Fitting a nanobody to the helical face of an ester cyclase

How does a binder grip a surface where oily and charged side chains lie side by side? On this ester cyclase from Actinomycetes, leucines and isoleucines sit among threonines, arginines and aspartates, so covering the nonpolar groups risks cutting polar ones off from water. All structures and binding effects here are computed predictions, not measurements.

Target sequence: MSQREQLIRGIYRTMFETGDVTLADRIVTPGFVDHAAPPAPVPAGPDQLRAVVTYLHSVLTDIRYEIEDVLHDGDRLAYRTTMSATQTGELFGFPPNGRGFCTTQIHIVRFDGDRIAEHWACRDDLGALRQLGHIA

Starting nanobody: EVQLVESGGGVVQPGGSLRLSCAASGSTFSISTMAWYRQAPGKQRELVALIISNGKANSADSVKGRFTISRVNAKDTVYLQMNSLRPEDTALYYCYMWFYEGGVLGDYWGQGTLVTVSS

This is the structural model for those sequences.
């Protein structure tokens, strides 16, 4: 397992699953761009990562990620995750109902040296809303 | 290279208390995030409590108010004070250390210490 793959697994374990955002500036570059549409207008940099993590914990609990496939190409690392959580706040305009979901996400990151410079993702949000009973 | 050694596990009655300790060997403790995870038989490993290098701590909702994580950097040691123990707290408890500084990653697990809560 490469150090970059180990770093990605650690980020999910120590930040996304816990809500701890204090390490963001060690993990991403000062110019970090999250192309996966941050929840609010946030300047490029570690605050984009902090905003995503903070938002997730404001509307979800019991957040868990399993990293399934990891693919490498130069400075890019692509990975598939299974994400599960329980809804505790308003999500995509729908009120919480105490239900949970378990869905697939695919992510790509680009490293600049030892930090992440860019992030892309495709998330099965429709699948999550169906599992939560908000849509058919 | 870091080694993590847990201690303090044992058998205790419901409502009792235990204090787990985890001693780290190596020079990176003061910059590390430390955590306790637990795994009950047939279940997935779950976070119990986490404490970052500056002492800020978080606990899982299931143990909030009952368990307290703390660290003493001068001793390279993290603790878990476990009060008001319940049978569902029975598990193997793992110490976890993580750091990422200057391109150097540490990701270390202890061997675990068993906590059994039964009458």
């Amino acid at each position: 397992m490469s150090q970059r793959e180990q770093l990605i697994r650690g980020i999910y374990r120590t930040m996304f699953e816990t809500g701890d955002v204090t390490l963001a500036d060690r993990i991403v570059t000062p110019g970090f761009v999250d192309h996966a549409a941050p929840p609010a207008p946030v300047p490029a940099g570690p605050d984009q990562l902090r905003a995503v993590v903070t938002y997730l914990h404001s509307v979800l609990t019991d957040i868990r990620y399993e990293i399934e496939d990891v693919l490498h190409d130069g400075d890019r690392l692509a990975y598939r995750t299974t994400m599960s959580a329980t809804q505790t706040g308003e999500l995509f305009g729908f009120p919480p109902n105490g239900r949970g979901f378990c869905t697939t996400q695919i992510h790509i990151v680009r490293f600049d040296g030892d930090r992440i410079a860019e992030h892309w993702a495709c998330r099965d949000d429709l699948g999550a809303l169906r599992q939560l009973g908000h849509i058919a | 290279e870091v080694q993590l050694v847990e201690s303090g596990g044992g058998v205790v009655q419901p409502g009792g208390s235990l204090r787990l300790s985890c001693a780290a060997s190596g020079s990176t403790f003061s910059i590390s995030t430390m955590a306790w995870y637990r795994q009950a038989p047939g279940k997935q490993r779950e976070l119990v409590a986490l404490i970052i290098s500056n002492g800020k701590a978080n606990s899982a909702d299931s143990v909030k108010g009952r368990f307290t994580i703390s660290r003493v950097n001068a001793k390279d040691t993290v603790y878990l004070q476990m009060n008001s123990l319940r049978p569902e707290d029975t598990a193997l408890y793992y110490c976890y250390m993580w750091f990422y500084e200057g391109g150097v990653l540490g990701d270390y697990w202890g061997q675990g210490t068993l906590v059994t809560v039964s009458s």

Numbering is sequential along each chain, not by an antibody scheme. Substitutions are always in the nanobody, and each round is compared with the template, the best design so far.

The first round changes Y to W at position 100 and G to S at position 106, both in the CDR3 loop. Y100 rests on target L7 and D114 and hydrogen-bonds to the D114 backbone, while G106 has no steady contact. Is this likely to harm binding? Yes, it is predicted to be harmful, and no reliable pose emerges. Tryptophan is bulkier and lacks the hydroxyl, which may matter, though the serine could contribute.

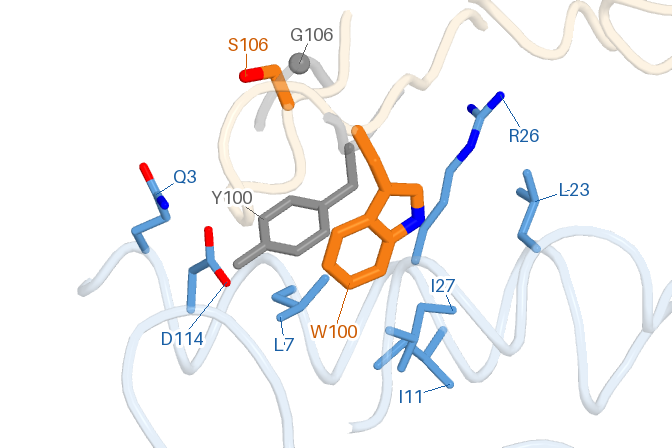
Y to W at position 100 and G to S at 106, overlaid on the template pose near target L7 and D114, with old side chains gray, new ones orange and target residues blue. Each close-up shows one of several predicted models, with close polar atoms joined by dashes; the text goes by what most predictions agree on, which may be fewer bonds.

What do Y to N at position 100, G to A at 102 and G to T at 103 do to binding? Besides the Y100 contacts, G102 grazes target D114, and the G103 backbone hydrogen-bonds to target Q3 and D114. Predicted binding weakens greatly, with no dependable pose. Removing a ring and two flexible glycines may both strip the surface and distort the loop.

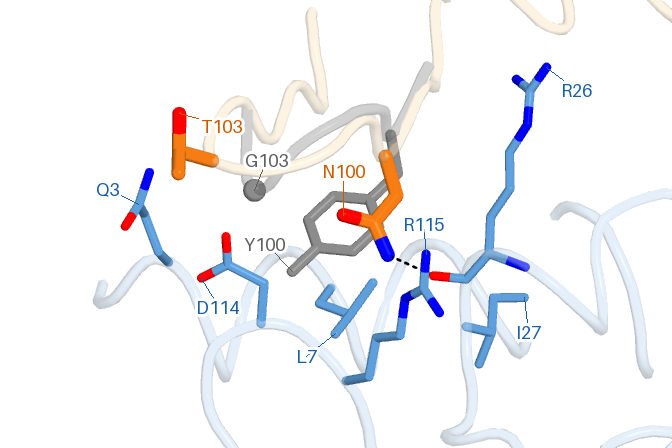
Y to N at position 100 and G to T at 103, near target Q3, L7 and D114.

In CDR2, I52 leans on target T22 and N54 has no steady partner. Do I to N at position 52 and N to D at 54 favour binding or disfavour it? They strongly favour it in the model, and both enter the template. N52 stays against T22 and adds a hydrogen bond to target D20, while D54 makes no lasting contact. An amide plausibly suits this polar edge better than a hydrocarbon, although the two substitutions are not separated.

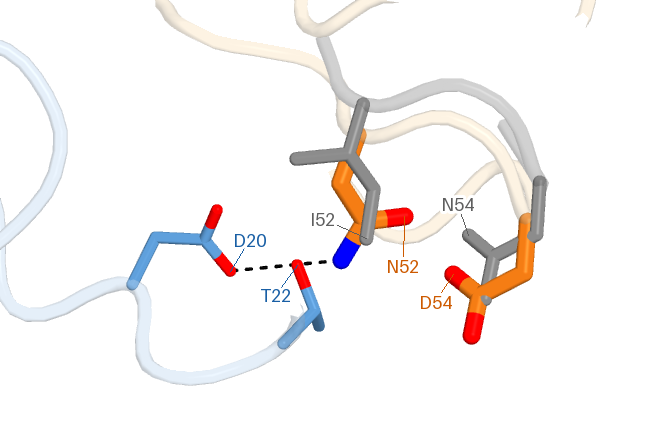
I to N at position 52 and N to D at 54, with target D20 and T22.

Do L to P at position 50 and D to Y at 107 weaken binding? In the template, L50 covers target T18 and D20, and D107 forms a salt bridge with target R13. Yes, predicted binding falls. The nanobody docks differently, with P50 on target I135 and Y107 touching target G93 and hydrogen-bonding to E90. Losing the charge pair, or straining a strand with proline, may undermine the original pose.

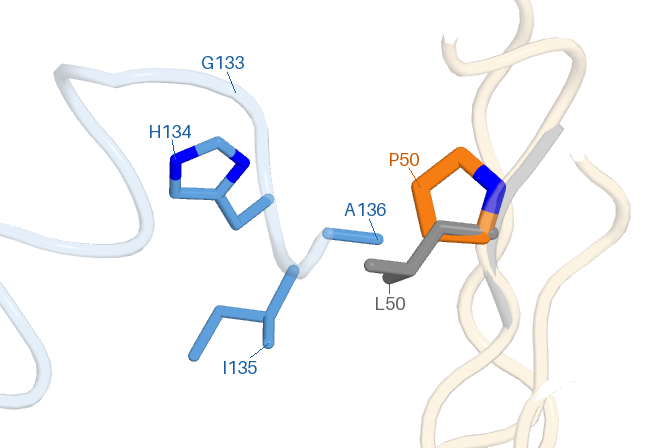
L to P at position 50 near target H134 and I135, with the old binder overlaid on the new pose.

Are N to Y at position 52 and Y to M at 96 likely to be harmful? N52 engages target D20 and T22, and Y96 lies against target R13 and T14. Yes, the predicted harm is large, and no convincing pose remains. A ring may be too big at 52, and methionine offers arginine no flat face at 96.

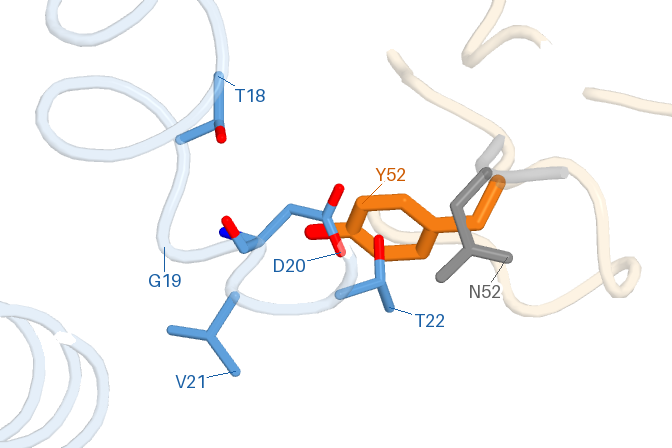
N to Y at position 52, overlaid on the template pose beside target D20 and T22.

What do Y to V at position 96 and D to R at 107 do to binding? Both old residues contact target R13, by packing and by charge respectively. Modelled binding weakens sharply and the pose becomes uncertain. Arginine facing arginine probably repels, and valine may not reach as far as tyrosine.

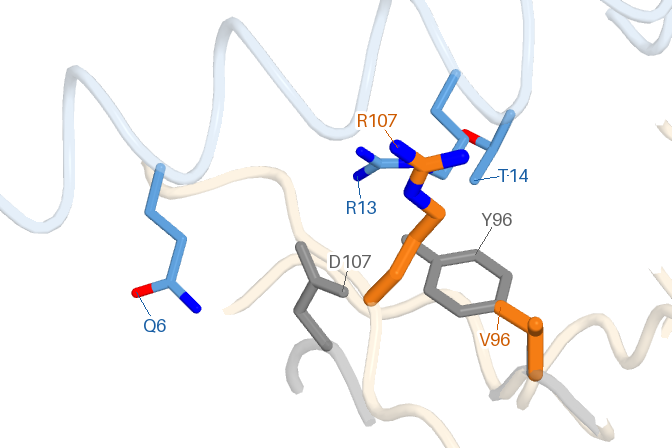
Y to V at position 96 and D to R at 107, overlaid on the template pose near target R13 and T14.

W98 spans target L7, G10, T14, L23 and I27, and Y100 still meets target L7 and D114. Do W to Y at position 98 and Y to F at 100 favour binding or disfavour it? They heavily disfavour it, by prediction. Y98 keeps T14 and L23 and hydrogen-bonds to target D20 and the T14 backbone, while F100 touches target L7, L23 and R26. Binder E101 loses its salt bridge to R26, and L105 trades target Q3 and Q6 for G10. The new hydrogen bonds apparently cannot repay the lost contacts.

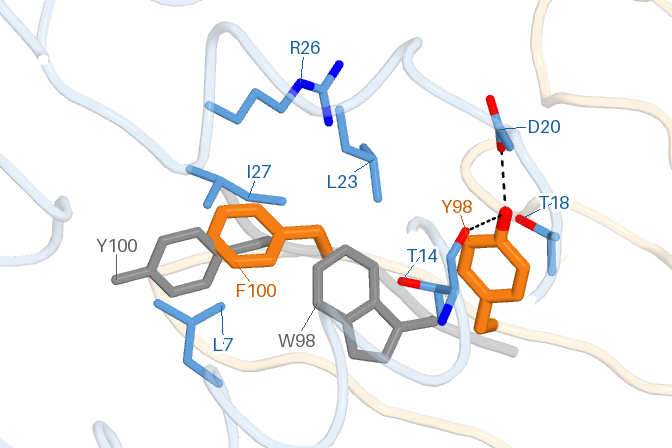
W to Y at position 98 and Y to F at 100, among target L7, T14, D20, L23 and R26.

Do L to I at position 105, G to S at 106 and D to E at 107 weaken binding? L105 touches target Q3, Q6 and L7, G106 has no steady contact, and D107 pairs with target R13. No, predicted binding strengthens, and all three join the template. The pose shifts, seating I105 on target L7, G10, I11 and L23. E107 keeps the salt bridge and packs against R13 and T14, while S106 remains unengaged. Binder T33 and W98 gain target D20, and framework Q44 reaches target R64, whereas L50 leaves T18 and Y96 loosens from R13 and T14. More nonpolar surroundings for 105 and a longer acid at 107 may explain the gain together.

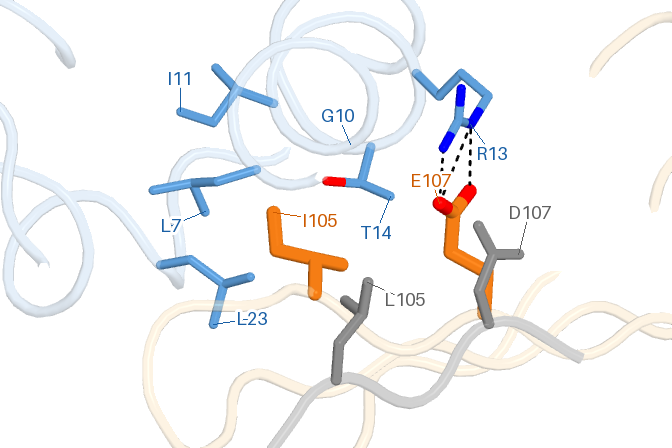
L to I at position 105 and D to E at 107 near target L7, I11, R13 and L23, with the old binder overlaid on the new pose.

Are G to L at position 102, G to D at 103 and E to D at 107 likely to be harmful? The G102 backbone now hydrogen-bonds to target Q3, G103 brushes target Q3, L7 and D114, and E107 holds target R13. Yes, very harmful in the model, with no trustworthy pose. Aspartate served at 107 in earlier templates, so suspicion falls on a stiffened loop and a new acid near D114.

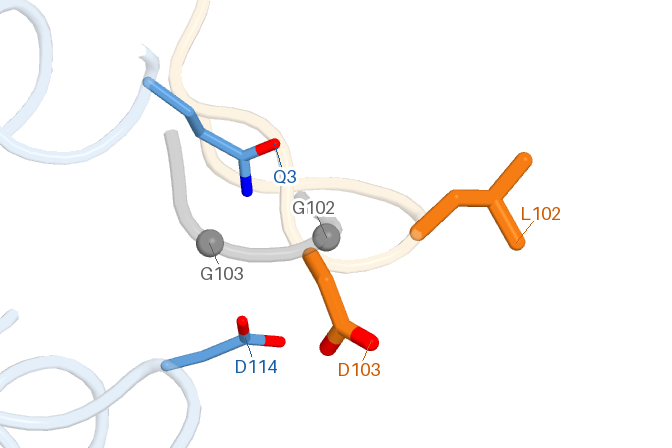
G to L at position 102 and G to D at 103, overlaid on the template pose near target Q3 and D114.

What do T to I at position 33, N to L at 52 and I to L at 105 do to binding? T33, in CDR1, hydrogen-bonds to target D20, N52 now does so to target T22, and I105 covers the nonpolar patch around target I11. Predicted binding drops steeply, leaving no reliable pose. Hydrocarbons at 33 and 52 cannot supply either hydrogen bond, a likely cost.

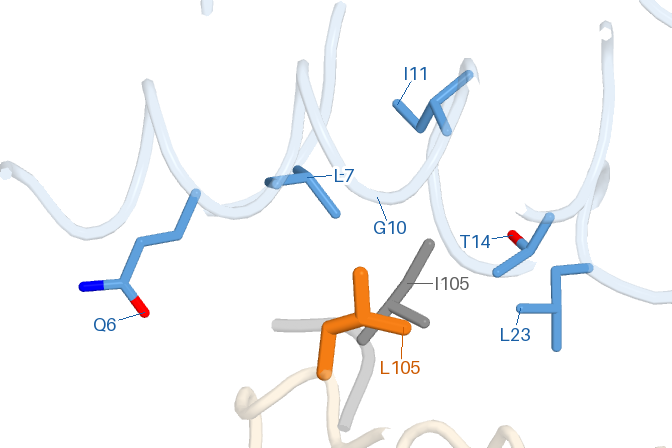
I to L at position 105, overlaid on the template pose near target L7, I11 and L23.

Do W to Y at position 98, Y to F at 100 and E to Y at 107 favour binding or disfavour it? W98 now lies on target T14, T18 and D20, Y100 on target L7, L23, R26 and I27, and E107 on target R13 and T14. They strongly disfavour modelled binding, and placement is uncertain. The same ring substitutions fared poorly before, and losing the salt bridge probably compounds the damage.

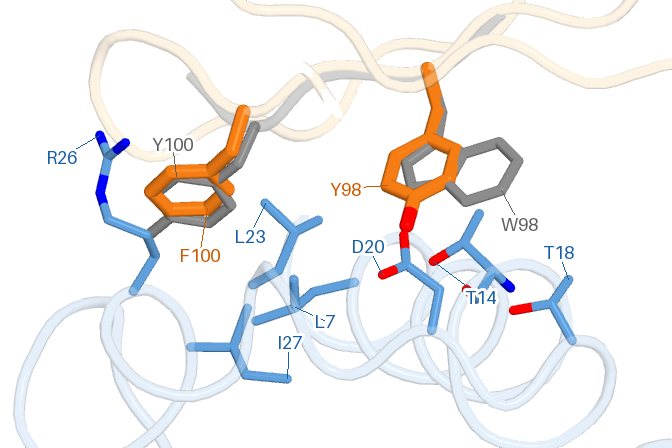
W to Y at position 98 and Y to F at 100, overlaid on the template pose near target T14, D20, L23 and R26.

Do N to Y at position 52, W to Y at 98 and I to L at 105 weaken binding? The old residues contact target T22, the T14 to D20 stretch, and the I11 patch, respectively. Yes, greatly, according to a prediction that yields no dependable pose. With three contact points disturbed, none can be singled out.

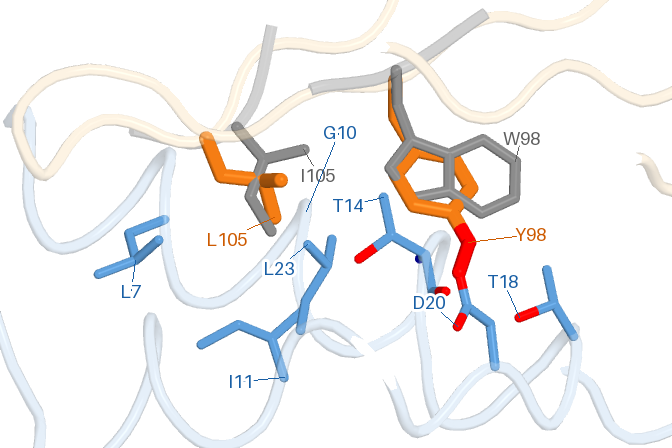
W to Y at position 98 and I to L at 105, near target L7, I11, T14 and D20.

Are L to I at position 50, W to R at 98 and I to L at 105 likely to be harmful? L50 rests on target D20, W98 on target T14, T18 and D20, and I105 on the I11 patch. Yes, the expected harm is severe, and no clear pose survives. Arginine may be a poor replacement for a broad ring, particularly near target R13.

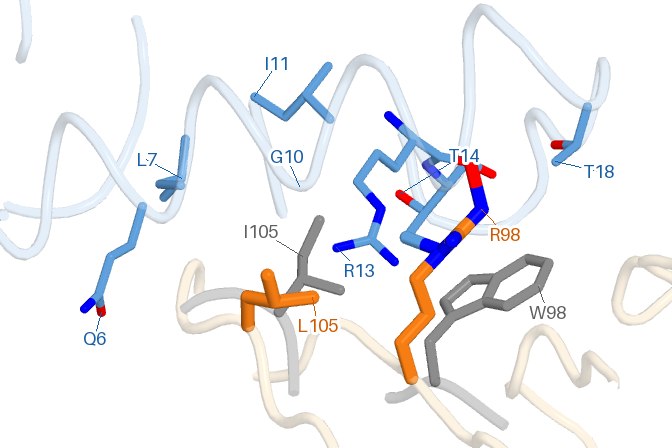
W to R at position 98 and I to L at 105, near target I11, R13 and T14.

What do L to I at position 50 and Y to K at 100 do to binding? L50 touches target D20, and Y100 sits among target L7, L23, R26 and I27. Computed binding weakens drastically, without a credible pose. Lysine would put positive charge among oily side chains and beside an arginine, probably an unfavourable setting.

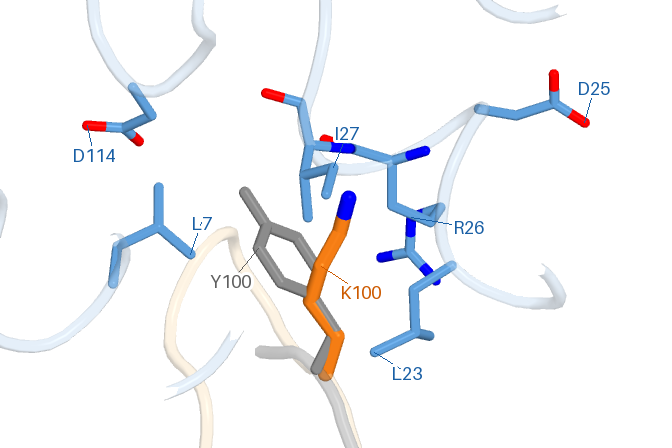
Y to K at position 100, overlaid on the template pose near target L7, L23, R26 and I27.

Do W to L at position 98 and E to T at 107 favour binding or disfavour it? Both old residues touch target T14, with W98 extending to T18 and D20 and E107 pairing with R13. They disfavour it strongly in the prediction, and the pose is unresolved. Leucine offers less surface and threonine no charge, so both anchors may suffer.

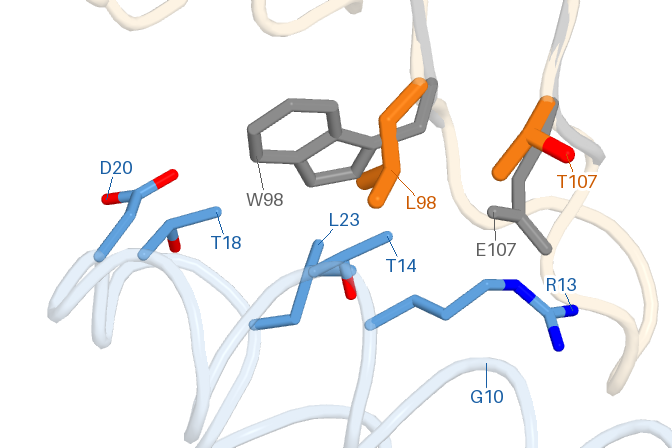
W to L at position 98 and E to T at 107, overlaid on the template pose near target R13, T14 and T18.

Do F to Y at position 99, V to I at 104 and I to L at 105 weaken binding? F99 has no steady contact, V104 touches target Q3, and I105 covers target L7, G10, I11 and L23. Yes, predicted binding declines. Y99 stays unengaged and I104 keeps Q3, but L105 reaches only L7 and G10, and binder G102 loses its hydrogen bond to Q3. Isoleucine's branching seems to fit this patch better. Because a pose persists, leucine alone probably does not explain the larger losses in earlier rounds containing it.

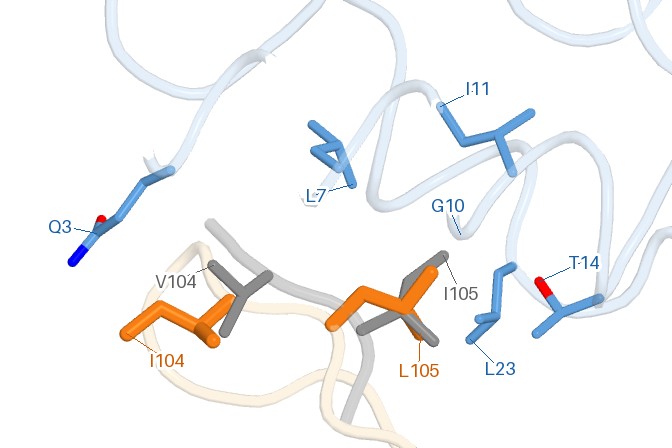
V to I at position 104 and I to L at 105, near target Q3, L7, I11 and L23.

Are Y to W at position 96 and E to L at 107 likely to be harmful? Y96 only skims target R13 and T14, whereas E107 packs against both and pairs with R13. Yes, predicted binding is far weaker, with no reliable pose. Leucine cannot balance the arginine's charge, and tryptophan may add crowding.

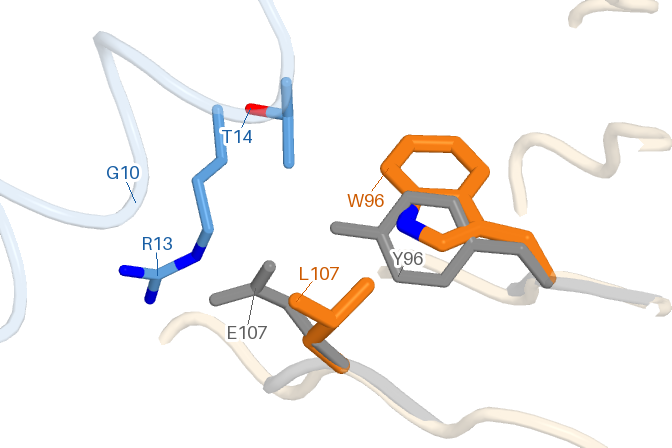
Y to W at position 96 and E to L at 107, overlaid on the template pose near target R13 and T14.

The best design overall comes from the eighth round and carries N52, D54, I105, S106 and E107. It is predicted to bind far better than the start, with a confidently modelled interface.

Final nanobody: EVQLVESGGGVVQPGGSLRLSCAASGSTFSISTMAWYRQAPGKQRELVALINSDGKANSADSVKGRFTISRVNAKDTVYLQMNSLRPEDTALYYCYMWFYEGGVISEYWGQGTLVTVSS

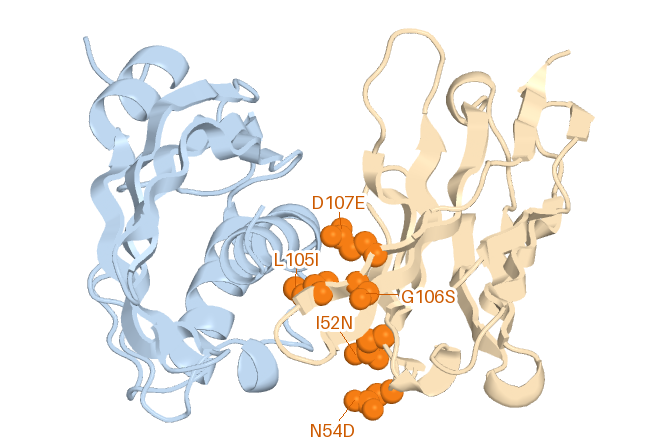
The whole final complex, with the target pale blue, the binder pale orange and side chains that differ from the start as orange spheres.

What does this target want from a binder? The predictions favour isoleucine at 105 and tyrosine at 100 over the nonpolar patch around target L7 and L23, tryptophan at 98 across target T14 and T18, and an acid at 107 facing target R13, glutamate in the best design. They favour small hydrogen-bonding side chains at 33 and 52 for target D20 and T22, and glycines at 102 and 103 near target Q3. Framework L47 and L50 of CDR2 add packing, while Q44 and the R45 backbone hydrogen-bond to target R64.

The predictions argue against positive charge near target R13 or R26, losing the acid at 107, shrinking W98, and placing oily or bulky groups at 52. Since every round combines substitutions, these preferences for individual positions remain inferences.